# Fitting a helical minibinder to a mixed aromatic and basic surface

This site on bis(5'-nucleosyl)-tetraphosphatase [asymmetrical] interleaves tyrosines, leucines and methionine with lysines, arginine and histidines. A binder has to cover the nonpolar patches without burying their polar neighbours unpartnered. The starting point is an 88-residue, glutamate-rich minibinder with four helices.

Target sequence: MTREHSAGAVIYRVENGQLKFLILKYGLGHWDFPKGNVEKGESEIETVKREIEEETGIKDIEIIGGFKESVGYYYRMHGKLIYKTVNYYLAKTQQKDVRLSYEHEDYAWVTLDEALKYLKHKNSINVLTKAYTFLKTNLGDFK

Starting binder: DEEEEEEEILEVVELMVKLFGYSPSDKEKLAELYRLYREAEKYGASKEEIEFLSMEFQDLIEEKGFKEAFEYMKEEAKKLIEKYKKKQ

Modelled complex:
Amino acid sequence: MTREHSAGAVIYRVENGQLKFLILKYGLGHWDFPKGNVEKGESEIETVKREIEEETGIKDIEIIGGFKESVGYYYRMHGKLIYKTVNYYLAKTQQKDVRLSYEHEDYAWVTLDEALKYLKHKNSINVLTKAYTFLKTNLGDFK
Amino acid sequence: DEEEEEEEILEVVELMVKLFGYSPSDKEKLAELYRLYREAEKYGASKEEIEFLSMEFQDLIEEKGFKEAFEYMKEEAKKLIEKYKKKQ
């Protein structure tokens, strides 16, 4: 059994007093957050910044301290069973414009309620819900 | 080679059975599903797509049970295979 480790982020903006989160559409029509494998010599935060820029073109981010959510799952590829873990961070941006990499079919800026119509995977829903709760607890009211 | 690839699938299936306690009937379905994932991989399906199918399967087992999850994921895997066949 092989292990993999990735880092990613829930990216948010504040728009008219509301929290808007970035979700990306993948080739199967499913939606998720940007993430990528942590490379040798790279911190998780360096990975997050690199993957966000590569996948979305967003350079203007602030990593929000005190939030990190971990998920893990099994998959099979190249004749191996792989256990993958992902640490999700929280990133604020002022940049609304997204320039997608070739791997993504679309993107959306969504509220939590809107995201529930798009996200199907329990891990993604849980990570976003926890990010939302963290922001409401630590940043106050968004009208 | 095809025989080596089949042995690899069966080895992974045995590991999953040990981890999750699948029945003999479910074991055969899991092998069938992994053959479909291998076929999608050969046609060019991405790592992210295979990861998503795997995560969705686990979620559906909890929600609907193994048989229903298998039938749904079998169709999703076939769609993925067809997507990449059309790119050939």

Every structure and binding effect described here is computed, not measured. Each mutant is made from the incumbent, the best design so far, and its replacements carry forward only if it becomes the new incumbent.

## Ile50Met and Phe52Ser

Here's what Ile50Met and Phe52Ser do to this binder: they raise its predicted affinity. On helix 3, Met50 rests against target Met77, which isoleucine only grazes. Ser52 gives up the phenyl ring's contact with target Leu28, keeps target His30 and hydrogen-bonds to target His121, which loses its bond to binder Asp59. Either the flexible sulfur-bearing chain or the new hydroxyl could explain the gain. This mutant becomes the incumbent.

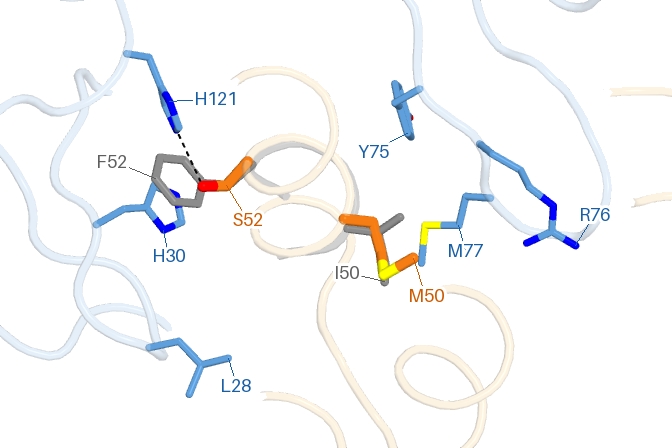
Phe52Ser and Ile50Met are shown near target His30, Met77 and His121, with old side chains gray, new ones orange and target residues blue. Dashes in these pictures mark polar contacts in a single prediction; the text counts only contacts that most of the models share.

## Leu19Val and Glu41Leu

Due to Leu19Val and Glu41Leu, the modelled interaction is severely undermined. Val19 retains target Tyr74 and adds target Leu81. On helix 2, Leu41 still meets target Met77 but loses target His78, including a backbone hydrogen bond that a hydrocarbon side chain cannot make. That loss is the likelier cause.

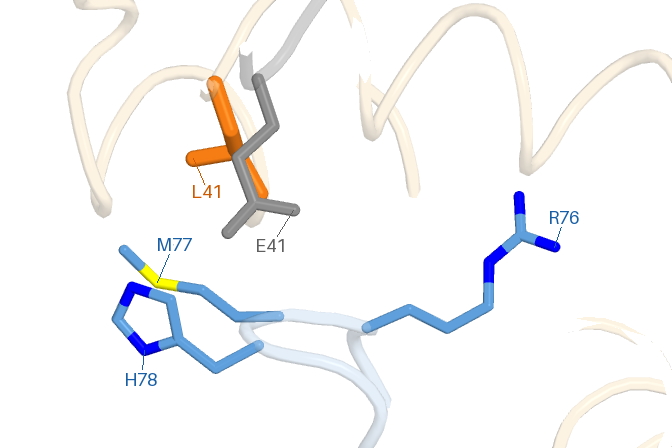
Glu41Leu is shown beside target Arg76, Met77 and His78.

## Leu15Glu, Met16Glu, Ser54Leu and Met55Leu

The binder carrying Leu15Glu, Met16Glu, Ser54Leu and Met55Leu falls far below the incumbent in predicted binding. All four positions keep their partners, while Glu16 adds a salt bridge to target Arg76 and Leu54 reaches target Tyr74. However, binder Glu8 loses target Gly79 and binder Val12 loses target Leu81, suggesting that helix 1 sits less well.

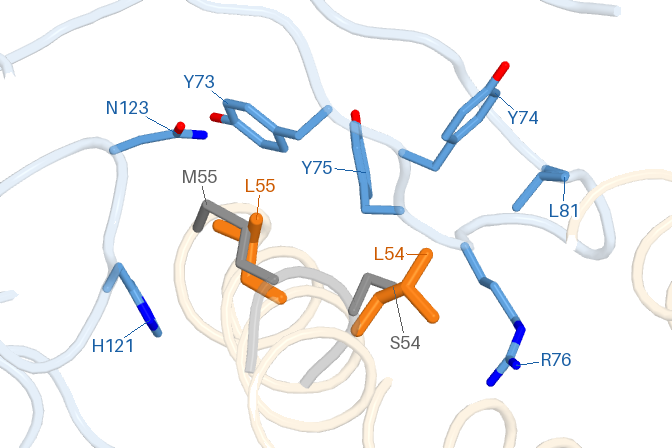
Ser54Leu and Met55Leu are shown with target Tyr73, Tyr74, Tyr75 and His121.

## Glu48Asn and Glu51Asp

With Glu48Asn and Glu51Asp in place, predicted binding is far weaker than the incumbent's, and no reliable complex emerges. In the incumbent, Glu48 touches target Tyr26, while Glu51 lies against target Tyr75, hydrogen-bonds to target Tyr73 and pairs with target Lys84. Aspartate keeps the charge but may lack the reach.

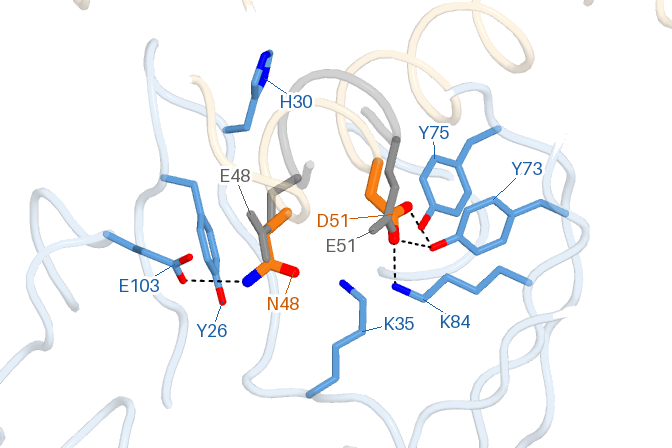
Glu51Asp and Glu48Asn are shown with target Tyr26, Tyr73, Tyr75 and Lys84.

## Met55Phe and Asp59Thr

Met55Phe and Asp59Thr push predicted binding sharply downward. Phe55 adds target Asn123 to methionine's contacts. Thr59 hydrogen-bonds to target His121 but abandons aspartate's bond to the backbone of target Lys122. The rigid ring or the loss of an acid beside this basic patch could be responsible.

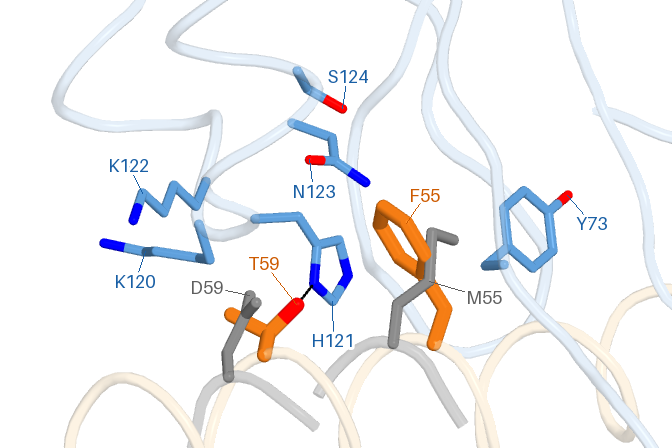
Met55Phe and Asp59Thr are shown with target Tyr73, His121, Lys122 and Asn123.

## Glu41Ala and Glu51Asp

Together, Glu41Ala and Glu51Asp greatly lower predicted affinity. The binder cannot be placed with confidence, so its new contacts are unknown. Alanine cannot reproduce glutamate's bond to the target His78 backbone, and the shortened acid at binder position 51 is again a suspect.

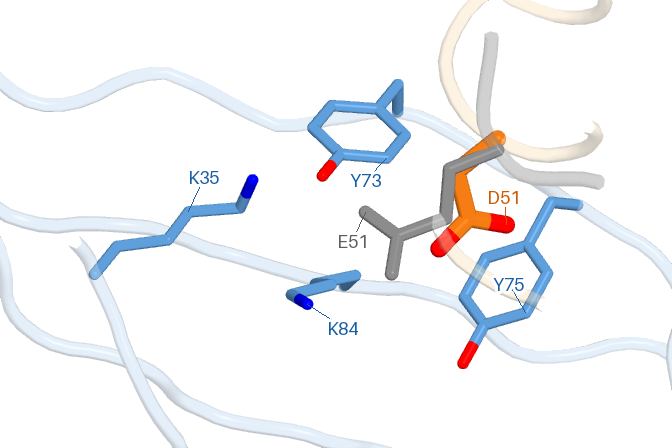
Glu51Asp, overlaid on the earlier design's pose, is shown with target Lys35, Tyr73, Tyr75 and Lys84.

## Met16His and Glu63Gln

Due to Met16His and Glu63Gln, the computed interaction is badly weakened. His16 only brushes target Leu81, against which methionine packs, and Gln63 loses glutamate's contact with target Lys122. A polar ring plausibly suits the leucine less well, and a neutral amide should attract the lysine less.

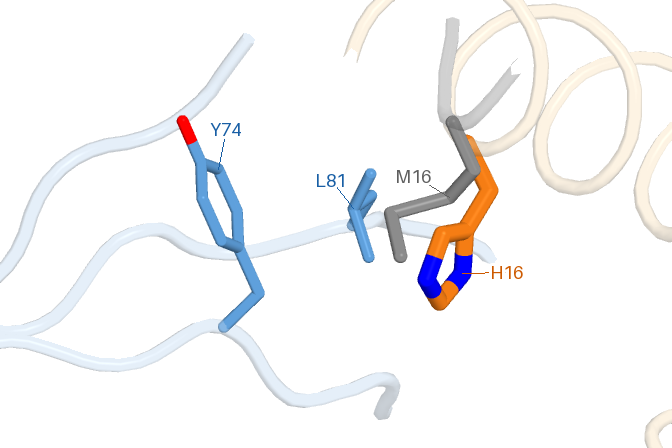
Met16His is shown beside target Tyr74 and Leu81.

## Glu51Trp and Lys83Val

The mutant carrying Glu51Trp and Lys83Val is predicted to underperform the incumbent by a wide margin. Val83, on helix 4, gains packing against target Leu28. Trp51 still contacts target Tyr73, Tyr75 and Lys84, but without glutamate's hydrogen bond or salt bridge. New salt bridges from binder Glu48 to target Lys35 and Lys84 apparently do not compensate.

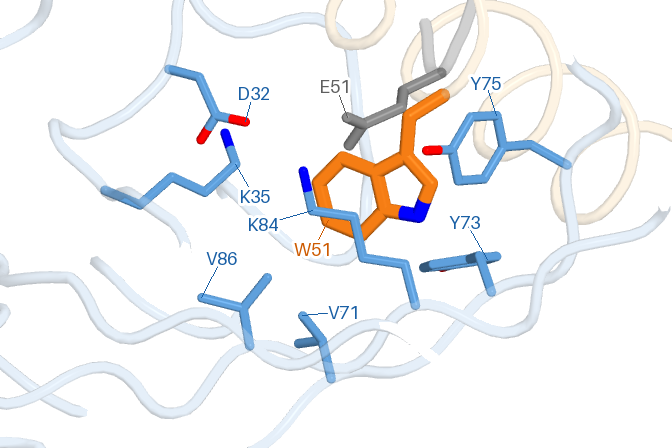
Glu51Trp is shown among target Lys35, Tyr73, Tyr75 and Lys84.

## Ile9Gln and Tyr84Phe

With Ile9Gln and Tyr84Phe in place, binding is expected to be weaker than the incumbent's. Before and after, binder position 9 only skims target Arg76, and binder position 84 has no lasting partner. Binder Glu8 loses target Gly79, but the contacts offer no clear explanation.

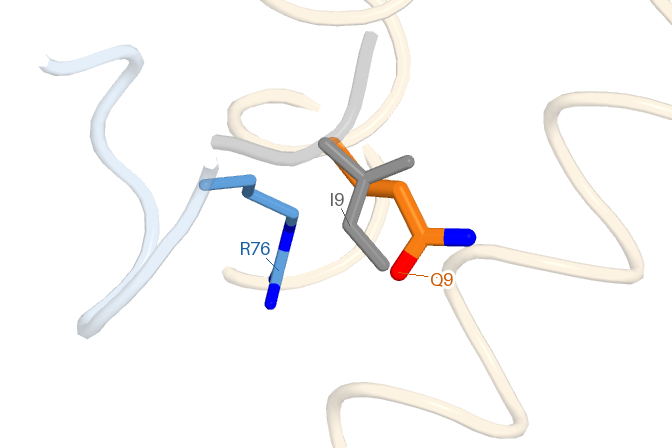
Ile9Gln is shown beside target Arg76.

## Glu41Ser and Glu63Asp

Glu41Ser and Glu63Asp drive predicted binding steeply downward, leaving no trustworthy bound arrangement. Both shorten a glutamate, so target Met77 and His78 may be out of reach for the first, and target Lys122 for the second.

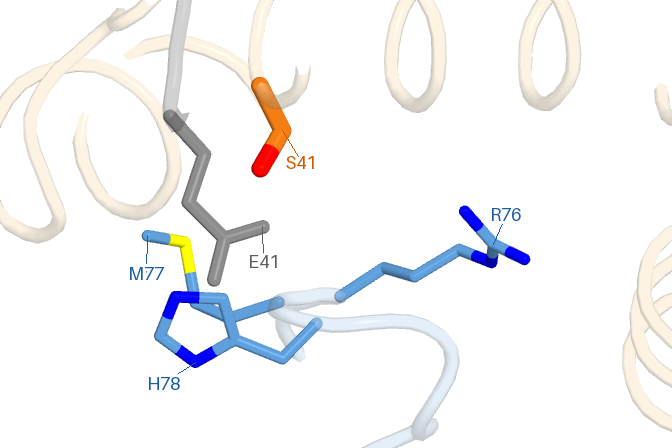
Glu41Ser is shown with target Arg76, Met77 and His78.

## Glu41Leu, Glu51Trp, Leu80Met and Lys83Trp

Here's what Glu41Leu, Glu51Trp, Leu80Met and Lys83Trp do: they lower predicted affinity drastically. The complex is too uncertain to inspect. Removing the carboxylates that engage target His78, Tyr73 and Lys84 is a plausible cause, though the helix 4 replacements near target Leu28 may contribute.

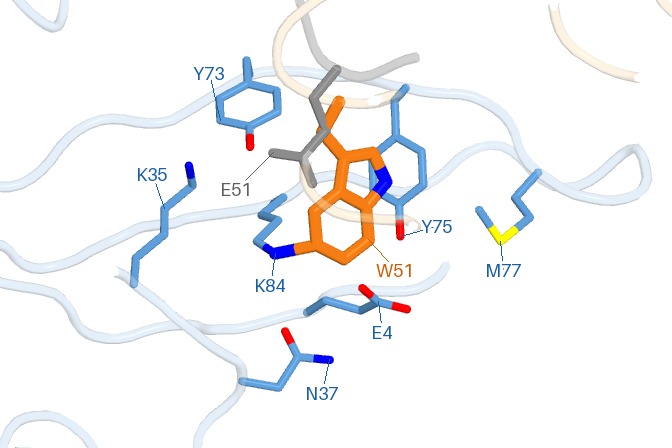
Glu51Trp is shown with target Glu4, Lys35, Tyr73, Tyr75 and Lys84.

## Leu19Val, Phe20Trp, Glu51Gln and Glu56Lys

Due to Leu19Val, Phe20Trp, Glu51Gln and Glu56Lys, the predicted interaction is heavily undermined, with no dependable pose. The first two reshape side chains that cover target Tyr74. Gln51 has glutamate's length but cannot form its salt bridge, and Lys56 may repel target Lys120.

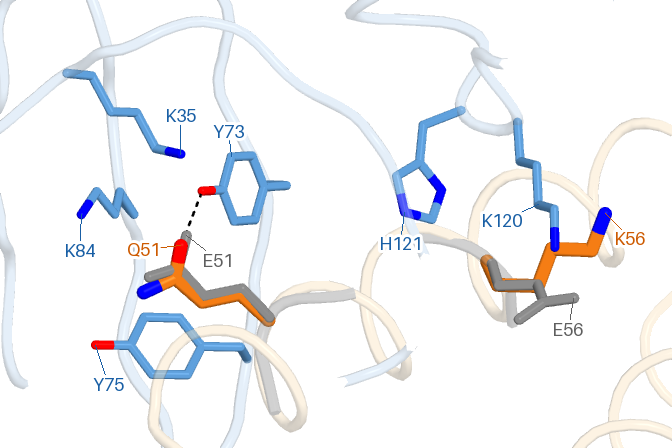
Glu51Gln and Glu56Lys are shown with target Tyr73, Lys84, Lys120 and His121.

## Glu41Leu and Asp59Gln

The binder carrying Glu41Leu and Asp59Gln trails far behind the incumbent in computed binding, and its placement is unresolved. The original acids hydrogen-bond to the target backbone at His78 and Lys122, respectively, so the replacements may loosen separate parts of the interface at once.

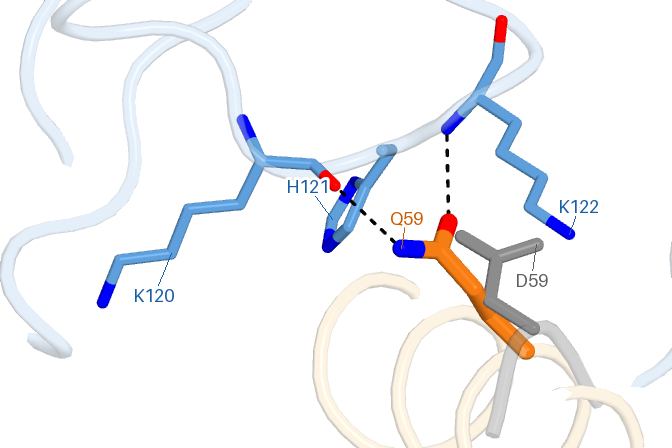
Asp59Gln is shown beside target Lys120, His121 and Lys122.

## Ser23Asp, Glu48Asp, Ser52Phe and Met55Glu

With Ser23Asp, Glu48Asp, Ser52Phe and Met55Glu in place, predicted binding is about the same, and the incumbent stays. Binder loop position 23 remains unengaged, and Asp48 keeps target Tyr26. Phe52 regains target Leu28 but forfeits serine's bond to target His121, while Glu55 hydrogen-bonds to target His121 and Asn123. These changes may offset one another.

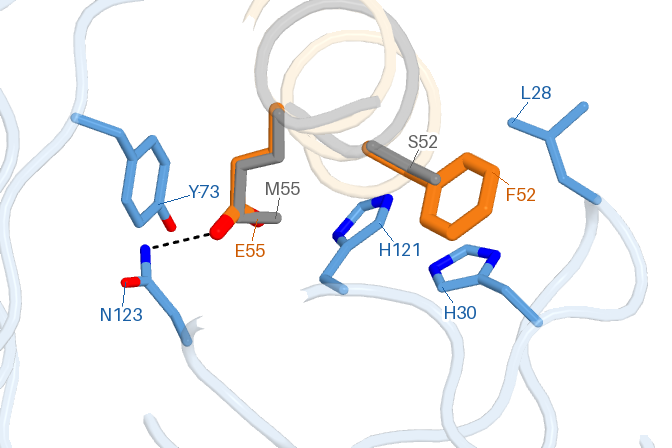
Ser52Phe and Met55Glu are shown with target Leu28, His30, Tyr73, His121 and Asn123.

## Leu15Glu, Arg38Leu, Met50Leu and Met55Gln

Basically, Leu15Glu, Arg38Leu, Met50Leu and Met55Gln leave predicted binding where it is, so the incumbent stands. Binder positions 15, 50 and 55 keep their partners. Leu38 settles against target Arg76, which the original arginine hardly meets, without evident net benefit.

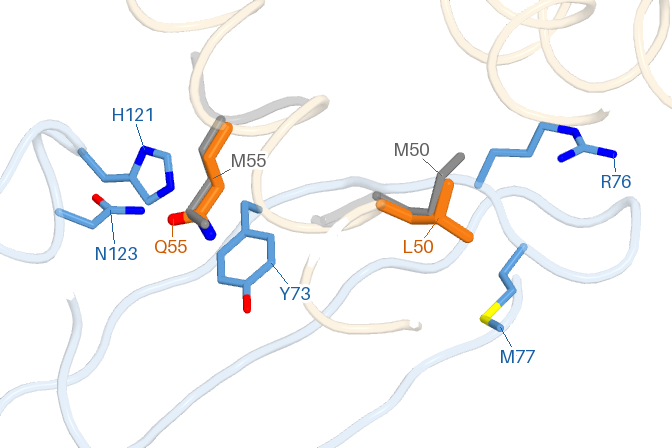
Met55Gln and Met50Leu are shown with target Tyr73, Met77 and His121.

## Val12Ser and Leu15Glu

Together, Val12Ser and Leu15Glu raise predicted affinity, making a new incumbent. Ser12 trades valine's packing against target Lys80 and Leu81 for a hydrogen bond to target Arg76. That arginine also gains a backbone hydrogen bond with binder Glu8 and packing from binder Ile9. Glu15 simply keeps target Leu81, so serine looks the likelier contributor, although it is never tested alone.

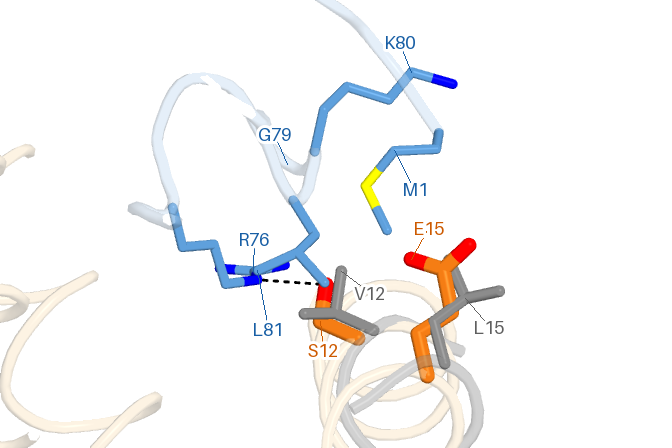
Val12Ser and Leu15Glu are shown with target Arg76, Lys80 and Leu81.

## Met16Leu, Ser54Gly, Met55Gln and Lys83Leu

Due to Met16Leu, Ser54Gly, Met55Gln and Lys83Leu, the modelled interaction is reinforced, and this mutant becomes the incumbent. Gln55 keeps methionine's packing and adds a hydrogen bond to target Asn123, while Leu83 gives target Leu28 a nonpolar partner. These gains may outweigh Leu16 losing target Tyr74 and Gly54 largely releasing target Tyr75. Met55Gln also appears in an earlier neutral mutant, so credit stays with the combination.

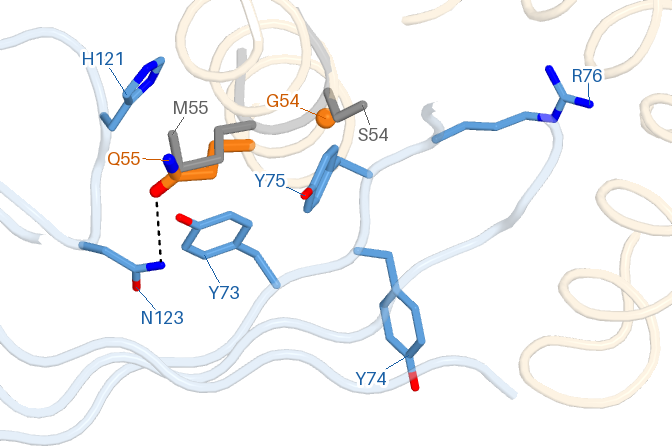
Met55Gln and Ser54Gly are shown with target Tyr73, Tyr75, His121 and Asn123.

## Ser12Tyr and Glu51Ile

The mutant carrying Ser12Tyr and Glu51Ile greatly underperforms the incumbent in predicted binding. Tyr12 reaches target Leu81 but loses the hydrogen bond to target Arg76. Ile51 preserves packing but gives up the bond to target Tyr73 and the salt bridges to target Lys35 and Lys84. Nonpolar contact again seems a poor substitute for these polar partnerships.

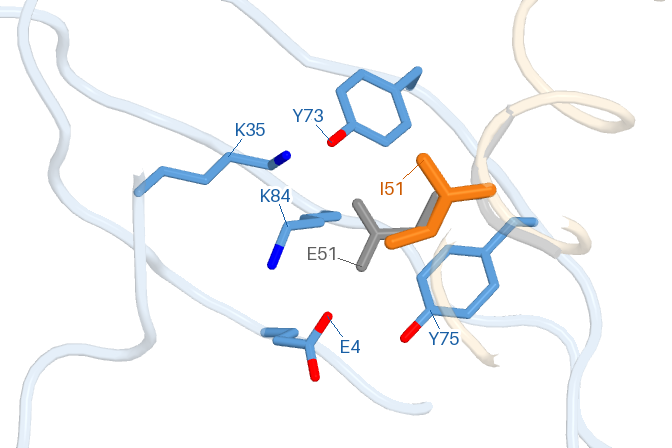
Glu51Ile is shown among target Glu4, Lys35, Tyr73, Tyr75 and Lys84.

## Glu8Ser, Lys47Tyr, Glu56Asp and Gln58Phe

With Glu8Ser, Lys47Tyr, Glu56Asp and Gln58Phe in place, predicted binding is weaker than the incumbent's. Ser8 adds a hydrogen bond to target Arg76, and Phe58 leans on target Tyr74. Tyr47 replaces a salt bridge to target Glu4 with hydrogen bonds to target Glu4 and Tyr75, while Asp56 trades a bridge to target Lys120 for a bond to target His121. The lost charge pairs may outweigh the additions.

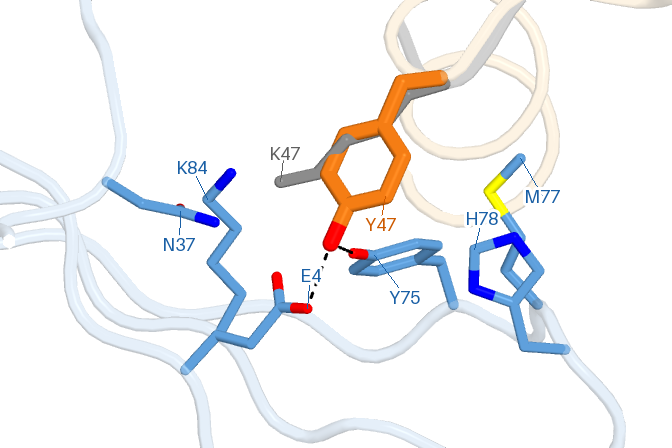
Lys47Tyr is shown with target Glu4, Tyr75, Met77 and Lys84.

## The resulting binder and what the target wants

The best design carries Val12Ser, Leu15Glu, Met16Leu, Ile50Met, Phe52Ser, Ser54Gly, Met55Gln and Lys83Leu. It is predicted to bind far better than the start, with a confidently modelled interface.

Final binder: DEEEEEEEILESVEELVKLFGYSPSDKEKLAELYRLYREAEKYGASKEEMESLGQEFQDLIEEKGFKEAFEYMKEEAKKLIELYKKKQ

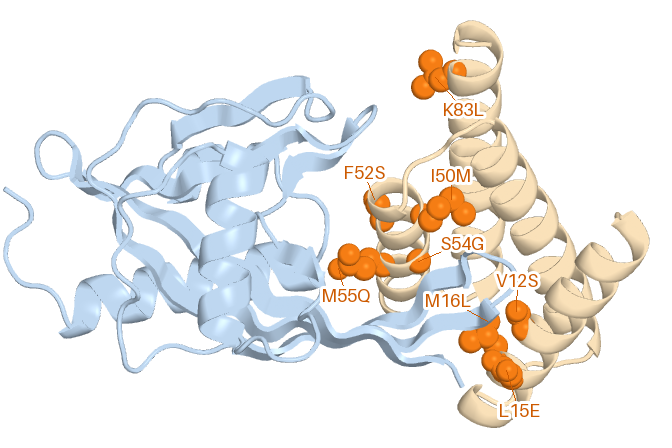
The final complex is shown with the target pale blue, the binder pale orange and side chains that differ from the start as orange spheres.

The predictions favor keeping binder Glu51 among target Lys35, Tyr73 and Lys84, and binder Glu41 against the target His78 backbone. Every mutant that replaces either fares far worse, although each also carries other replacements. With less evidence, they favor acids at binder positions 56 and 59 facing target Lys120 and Lys122, and binder Lys47 opposite target Glu4.

Around these anchors, the favored combination uses modest-sized hydrogen-bonding side chains: binder Ser12 for target Arg76, Ser52 for target His121 and Gln55 for target Asn123. It places nonpolar groups at binder position 16 for target Leu81, 19 and 20 for target Tyr74, 50 for target Met77 and 83 for target Leu28. The predictions argue against shortening or neutralizing the anchoring glutamates, and against adding bulk at the expense of an existing salt bridge or backbone hydrogen bond.